# Side-chain replacements in a minibinder against a Lysinibacillus double zinc ribbon protein

Target, a double zinc ribbon protein from Lysinibacillus, or possibly one domain of it: MIEMKDISTMELKDLKNGLRLAKDKRMELIVKLGELVHLQLLNQKLNHDELSEISLGIASQDRLIYRYGKQITNINAASQQCSKCMQQLGENAKFCGNCGTLNPTYIDPNTVYKSCQSCSEEIHESALFCPCCGMKQGAL

Starting minibinder, 81 residues: NSLYRLYRFYRYKSMLEEVQREQGSGLIYILWVKDGNRVRVYERDSLDDILDILRDVIMKGDYPVDIYIRDGNEKIPFVAQ

Backbone model:
Amino acid sequence: MIEMKDISTMELKDLKNGLRLAKDKRMELIVKLGELVHLQLLNQKLNHDELSEISLGIASQDRLIYRYGKQITNINAASQQCSKCMQQLGENAKFCGNCGTLNPTYIDPNTVYKSCQSCSEEIHESALFCPCCGMKQGAL
Amino acid sequence: NSLYRLYRFYRYKSMLEEVQREQGSGLIYILWVKDGNRVRVYERDSLDDILDILRDVIMKGDYPVDIYIRDGNEKIPFVAQ
């Protein structure tokens, strides 16, 4: 609970700052509210036609963001530089061929994947949360 | 977009706090920040420390990030693209 100051006695600078903070907090709460409602709709704990339409739109954008982000990452990884010696790394090389430093972004080609239980996107079998939709995965 | 950045930060923060509650102390938090063709790597043994870095990174730009945890073993993908 936040103690409210007497607005009539506040200086203009403090009023403007308080207004900015309140606007920022309002937007933060709207974002939190939307995420909570969206998750309830995905989990079928809430049934509402208009909210469900919006929720499907959110899910569609999450898939686009995830897939575009992955492709951008893949393109950039083809020219990745070693963090120690700055020599260009081989594609998904485990070690830098120049200095032997471990590539921190190496992905084991034997990595096992699974489908997210909510949005069906392919994710690491051991992922604790879906990187696309944010849904917590089964046995943690 | 500052609204989307705020959303990203609080989403990751909520997930990391849940993991800390469930798995306890002793975790190493690893943050990969993808900046074009470079990856900056941060490791911290404090949740608050890694959250400070994450906040700065996310609010400065739309850098893709991957987050891992380590409990003395191989890294476990937490949220990774």
């Amino acid at each position: 609970m936040i103690e409210m100051k007497d607005i009539s006695t506040m200086e203009l600078k403090d009023l403007k700052n308080g207004l900015r903070l309140a606007k920022d907090k309002r937007m933060e709460l709207i974002v939190k509210l939307g995420e909570l409602v969206h998750l309830q709709l995905l989990n079928q704990k809430l049934n509402h036609d208009e909210l469900s339409e919006i929720s499907l739109g959110i899910a569609s954008q999450d898939r686009l963001i995830y897939r575009y982000g992955k492709q951008i990452t893949n393109i950039n990884a083809a020219s990745q530089q070693c963090s120690k010696c700055m020599q260009q790394l081989g594609e998904n090389a485990k070690f830098c061929g120049n200095c032997g430093t471990l590539n921190p972004t190496y992905i084991d080609p034997n990595t096992v994947y699974k489908s997210c239980q909510s949005c069906s996107e392919e994710i690491h079998e051991s992922a604790l949360f879906c990187p696309c939709c944010g849904m917590k995965q089964g046995a943690l | 977009n500052s609204l989307y950045r705020l959303y990203r930060f609080y989403r990751y923060k909520s997930m990391l706090e849940e993991v800390q509650r469930e798995q306890g102390s002793g975790l190493i938090y690893i943050l990969w920040v993808k900046d074009g063709n470079r990856v900056r790597v941060y490791e911290r043994d404090s949740l608050d420390d890694i959250l400070d870095i994450l906040r700065d990174v996310i609010m400065k730009g739309d850098y893709p990030v991957d987050i891992y945890i380590r409990d003395g073993n191989e890294k476990i993908p937490f949220v990774a693209q």

The site included a helical part of the target, with Met27, Glu28, Val31 and Ile65, and loops around Pro104 and from Ser126 to Lys136. The binder met it with its first helix, the strands and loop spanning Trp32 to Val41, and its C-terminal strand. All effects on binding described here, like the structures, came from a structure prediction model and were not measured in a laboratory.

Step 1. The replacements p.Val39Thr + p.Pro77Glu changed a binder valine that touched target Thr105 and a proline that lay against target His124 and Ser126. Predicted affinity stayed about level, and the starting design was retained. Binder Thr39 met target Pro104, while Glu77 only grazed target Leu128. A new backbone hydrogen bond between binder Phe78 and target Leu128 may have offset lost packing.

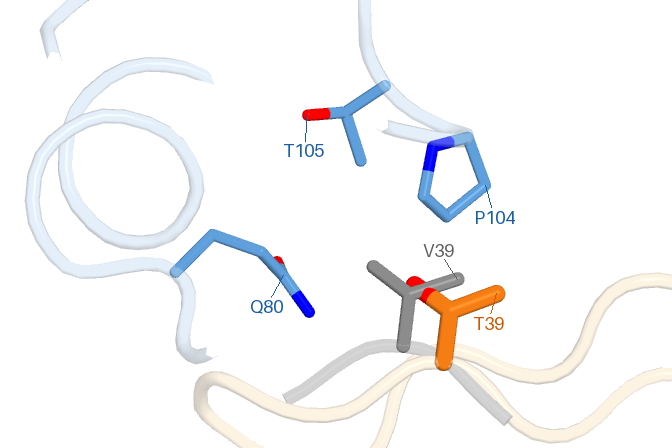
Close-up of p.Val39Thr with target Gln80, Pro104 and Thr105, showing the old side chain in gray, the new one in orange and target residues in blue. Throughout, dashed lines are the polar contacts of just the one model drawn; only those that persist from model to model count as bonds in the text.

Step 2. In p.Tyr7Phe + p.Arg11Glu, the binder gave up a tyrosine resting on target Val31 and an arginine hydrogen-bonded to the backbone of target Cys132. By the model, this variant was far less likely to bind than the start, and it was dropped. It could not be placed reliably on the target, so its contacts were unknown. Putting a negative charge near target Glu35 was a plausible cause, although the loss of the tyrosine hydroxyl was not tested separately.

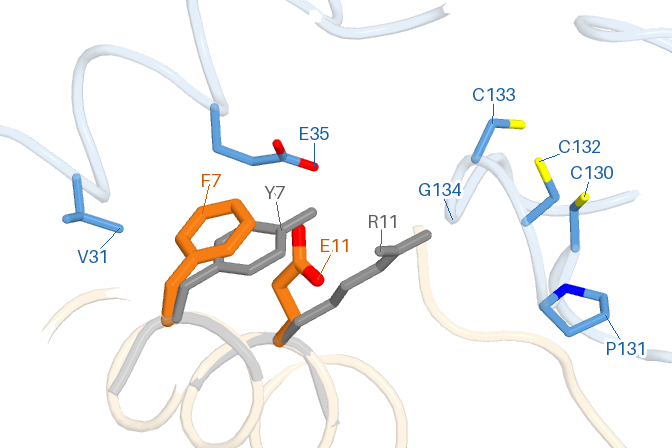
The p.Tyr7Phe + p.Arg11Glu variant overlaid on the earlier design's pose, with target Val31, Glu35 and Cys130 to Gly134.

Step 3. The pair p.Leu3Met + p.Val79Ile altered a binder leucine touching target Met27 and Val31 and a valine touching target Pro131. The model showed no clear difference, so the start remained the best design so far. Binder Met3 kept only target Met27, and Ile79 shifted to target Phe129. Both side chains were still hydrophobic and apparently traded one contact pattern for a comparable one.

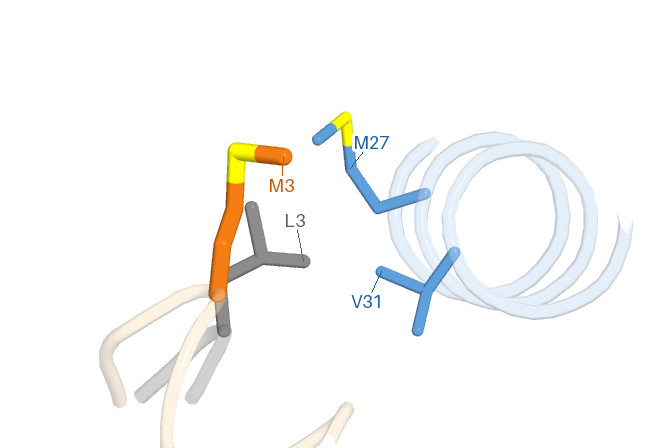
Binder p.Leu3Met beside target Met27 and Val31.

Step 4. The replacement p.Gly36Gln added a side chain to a binder loop residue whose backbone hydrogen-bonded to target Asn76. Predicted affinity hardly moved, and glycine was kept. The glutamine merely brushed target Asn76 and Gln80, suggesting that the original bond contributed little.

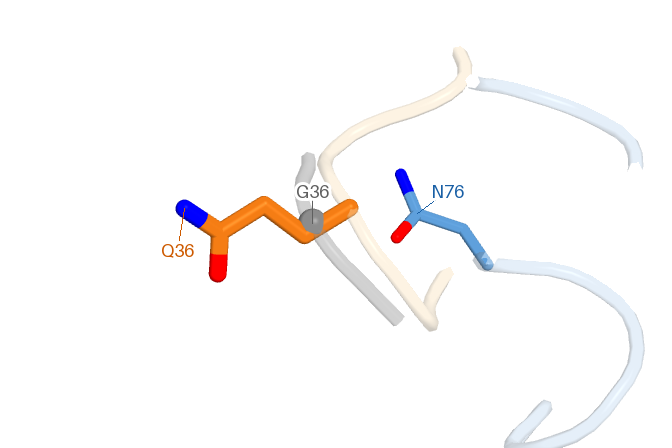
Binder p.Gly36Gln beside target Asn76.

Step 5. With p.Leu6Gly + p.Lys34Met, the binder lost a helix leucine that contacted target Glu28 and a strand lysine that contacted target Thr73. The variant was about as likely to bind as the start, by the model, and was not carried forward. The glycine had no lasting partner and the methionine skimmed target Thr73, so both original contacts seemed peripheral.

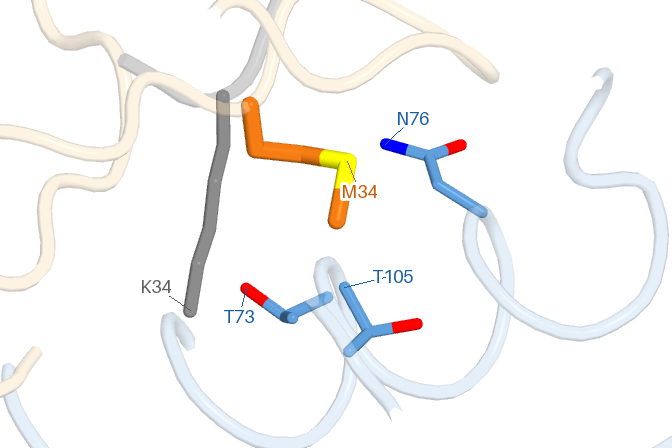
Binder p.Lys34Met with target Thr73, Asn76 and Thr105.

Step 6. On its own, p.Tyr7Met exchanged the binder ring lying on target Val31 for a flexible, unbranched side chain. Predicted affinity increased, making this the best design so far. Binder Met7 reached target Val31 and Glu35, and binder Leu6 also met that valine. One helical turn from the methionine, binder Arg11 gained salt bridges to target Glu35 and Asp62. The slimmer side chain may have let the helix settle so that the arginine could engage this acidic patch.

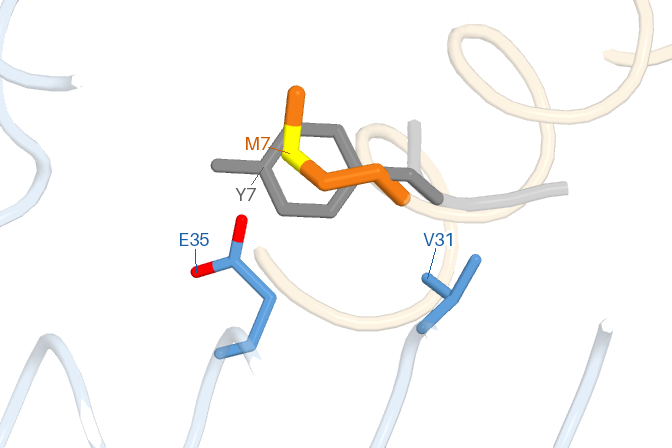
Binder p.Tyr7Met with target Val31 and Glu35.

Step 7. In the binder's C-terminal strand, p.Phe78Val replaced a ring that leaned on target Leu128 and Phe129. The model judged the variant more likely to bind, and Val78 was carried forward with Met7. The valine touched target Phe129 and formed a backbone-to-backbone hydrogen bond with it. A smaller aliphatic side chain probably made it easier for the two main chains to pair.

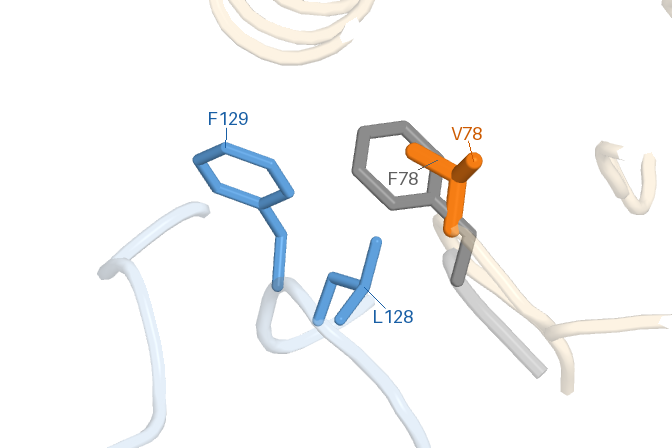
Binder p.Phe78Val with target Leu128 and Phe129.

Step 8. The helix replacements p.Ser14Arg + p.Met15Gln changed a binder serine with no persistent target contact and a methionine lying against target Phe129 and Gly134. An increase in predicted affinity followed, and both joined the best design so far. Binder Arg14 reached target Leu36, while Gln15 still touched target Phe129 and hydrogen-bonded to the backbone of target Gly134. The longer reach, the new polar bond or both could have been responsible.

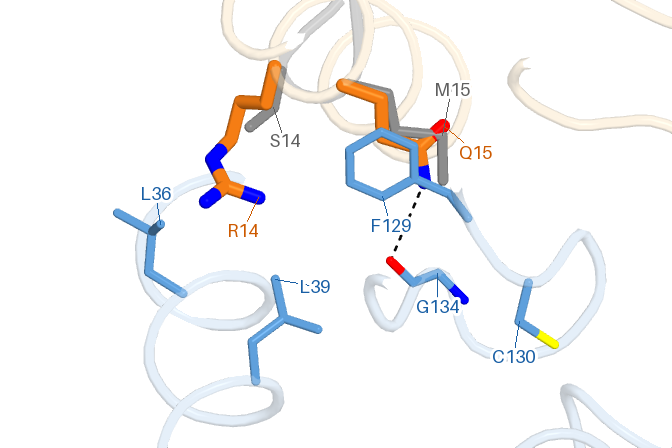
Binder p.Ser14Arg + p.Met15Gln with target Leu36, Leu39, Phe129, Cys130 and Gly134.

Step 9. The combination p.Tyr4Leu + p.Val78Trp replaced the binder tyrosine touching target Ile65 and the valine whose backbone paired with target Leu128 and Phe129. Predicted affinity decreased sharply, and neither replacement was kept. Neither new residue held a stable contact, and binder Arg11 lost its hydrogen bond to the backbone of target Cys133. Tryptophan may have been too bulky for the strand pairing, consistent with step 7, but the loss at binder position 4 could also have contributed.

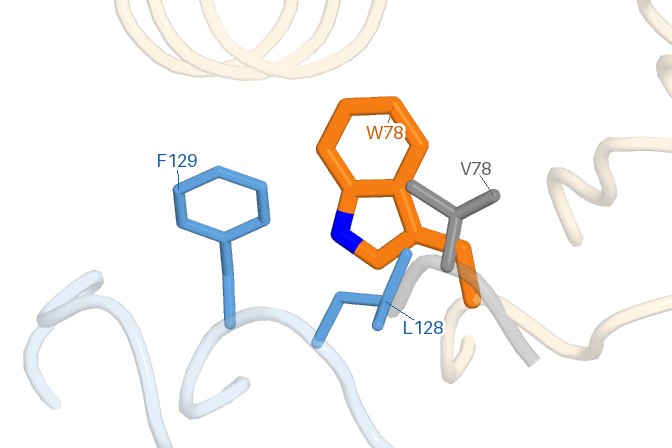
Binder p.Val78Trp with target Leu128 and Phe129.

Step 10. The replacement p.Gln23Arg put a positive charge at a binder helix position that had no regular contact with the target. Predicted affinity was essentially unchanged, so glutamine stayed. The arginine found no partner either, presumably because the position lay outside the interface.

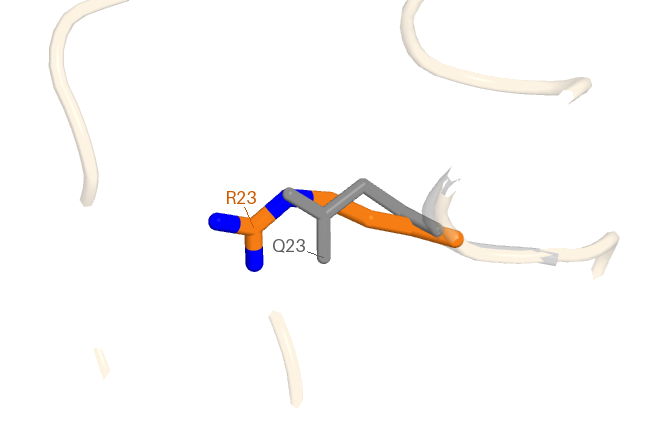
Binder p.Gln23Arg, with no target residue near enough to be drawn.

Step 11. Before p.Pro77Val, the binder proline touched target Ser126 and Ala127 and shared a backbone hydrogen bond with target Leu128. By the model, binding was about equally likely afterward, and proline was retained. Valine preserved the backbone bond and the contact with target Ala127, suggesting that the proline ring itself was not required.

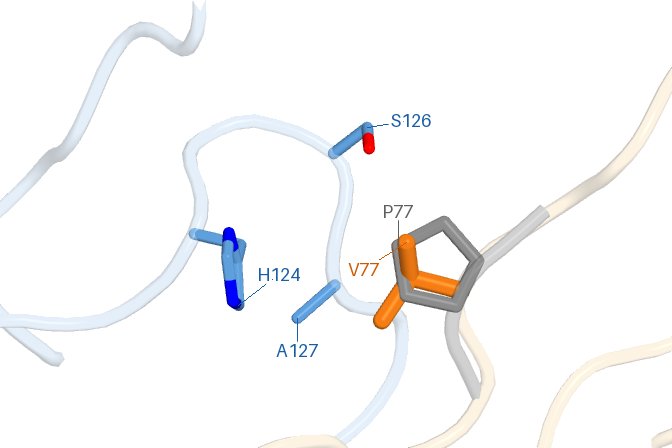
Binder p.Pro77Val with target His124, Ser126 and Ala127.

Step 12. The replacement p.Val78Leu lengthened the binder residue that rested on target Phe129 and paired with the backbone of target Leu128 and Phe129. Predicted affinity held steady, and the best design so far kept valine. Leucine maintained all of those interactions. The position therefore seemed to accept a moderately sized aliphatic residue without needing valine's beta branch.

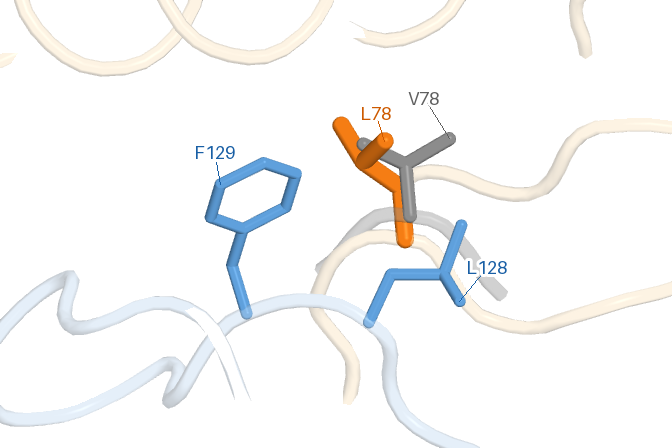
Binder p.Val78Leu with target Leu128 and Phe129.

Step 13. In p.Arg11Tyr, a neutral ring replaced the binder arginine that formed salt bridges with target Glu35 and Asp62, hydrogen-bonded to the backbone of target Cys132 and Cys133, and touched target Gly134. The variant was less likely to bind, by the model, and was set aside. Tyrosine lay against target Glu35 and Gly134 but made none of those polar bonds. Binder Arg14 picked up a salt bridge to target Glu35, which apparently could not substitute for a charged group linking the target's helices to its cysteine-rich loop.

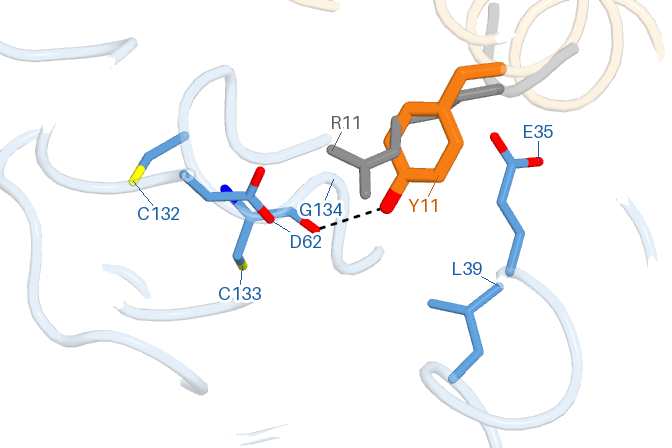
Binder p.Arg11Tyr with target Glu35, Leu39, Asp62 and Cys132 to Gly134.

Step 14. The pair p.Asn37Arg + p.Gln81Tyr changed a binder loop asparagine, hydrogen-bonded to the backbone of target Ser79 and Gln81, and the binder's terminal glutamine, which touched target Lys70. There was little change in predicted affinity, and the pair was not adopted. Arginine kept the backbone bond to target Gln81 but only touched target Ser79, while tyrosine spread over target Tyr66, Lys70 and Pro131. The added packing may have balanced the lost bond, or both may have mattered little.

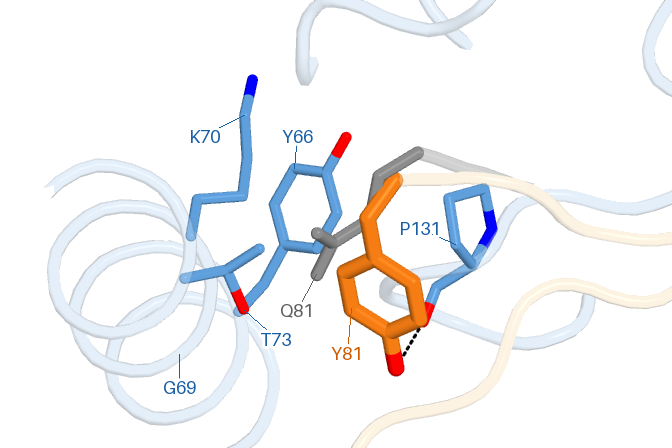
Binder p.Gln81Tyr with target Tyr66, Gly69, Lys70, Thr73 and Pro131.

Step 15. The replacement p.Val41Ile enlarged a binder strand residue that sat against target Pro104. The model rated binding about as likely as before, leaving valine in place. Isoleucine made only a glancing contact with target Ser83, and binder Trp32 lost touch with target Thr105. This part of the interface appeared tolerant of small rearrangements.

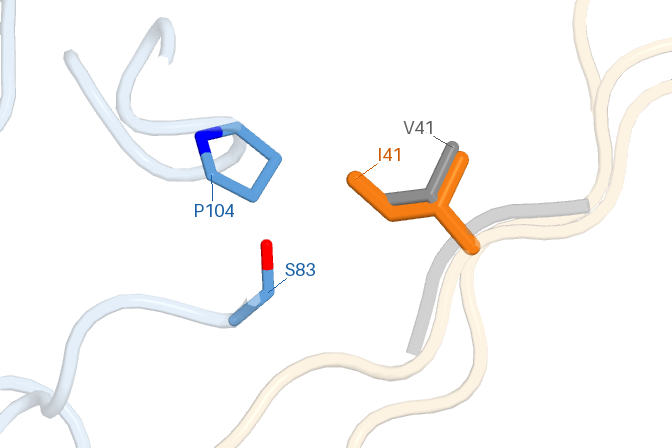
Binder p.Val41Ile with target Ser83 and Pro104.

Step 16. With p.Val79Leu, the binder valine resting on target Pro131 became a longer residue that branches farther from the backbone. Predicted affinity decreased greatly, and valine was kept. Leucine had no stable target contact, and more distant interactions also disappeared, including those of binder Lys34 with target Thr73 and binder Asn37 with target Ser79. Beta branching may have helped seat this strand, since isoleucine was tolerated in step 3, though in an earlier design and alongside another replacement.

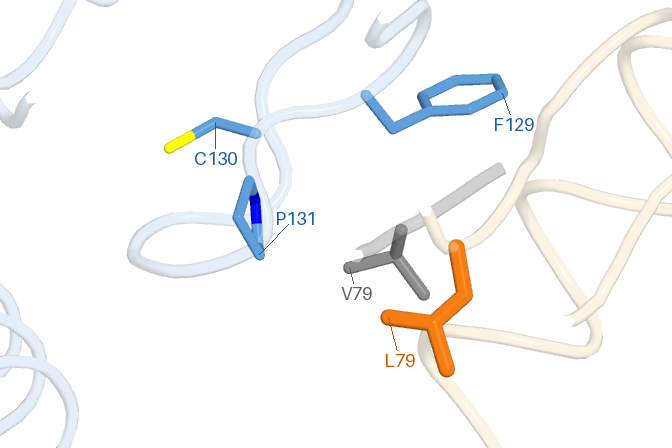
Binder p.Val79Leu with target Phe129, Cys130 and Pro131.

The best design overall came from step 8 and carried p.Tyr7Met + p.Ser14Arg + p.Met15Gln + p.Phe78Val. By the model, it was far more likely to bind than the start, and its interface was predicted with confidence.

Final sequence: NSLYRLMRFYRYKRQLEEVQREQGSGLIYILWVKDGNRVRVYERDSLDDILDILRDVIMKGDYPVDIYIRDGNEKIPVVAQ

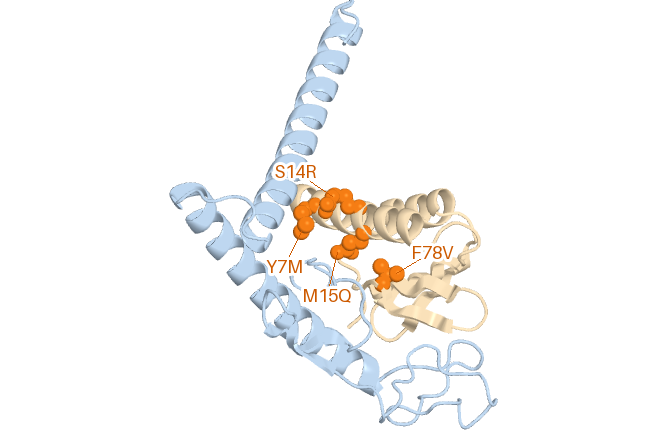
The whole final complex, with the target in pale blue, the binder in pale orange and the side chains that differ from the start as orange spheres.

The predictions favored a binder anchored by its first helix and C-terminal strand. In the helix, they favored a flexible, hydrophobic methionine at position 7 against target Val31, and an arginine at 11 joining target Glu35 and Asp62 to the backbone of the cysteine-rich loop. Binder Arg14 and Gln15 were favored as a pair, reaching target Leu36, Phe129 and Gly134. In the strand, valine or leucine at 78 suited backbone pairing with target Leu128 and Phe129, and valine at 79 suited target Pro131.

The model disfavored tyrosine at binder position 11, phenylalanine at 78 and especially leucine at 79. Glutamate at 11 and tryptophan at 78 also looked worth avoiding, although each was tried only alongside another replacement. The changes tried at binder positions 3, 6, 23, 34, 36, 37, 39, 41, 77 and 81 made little difference to predicted affinity.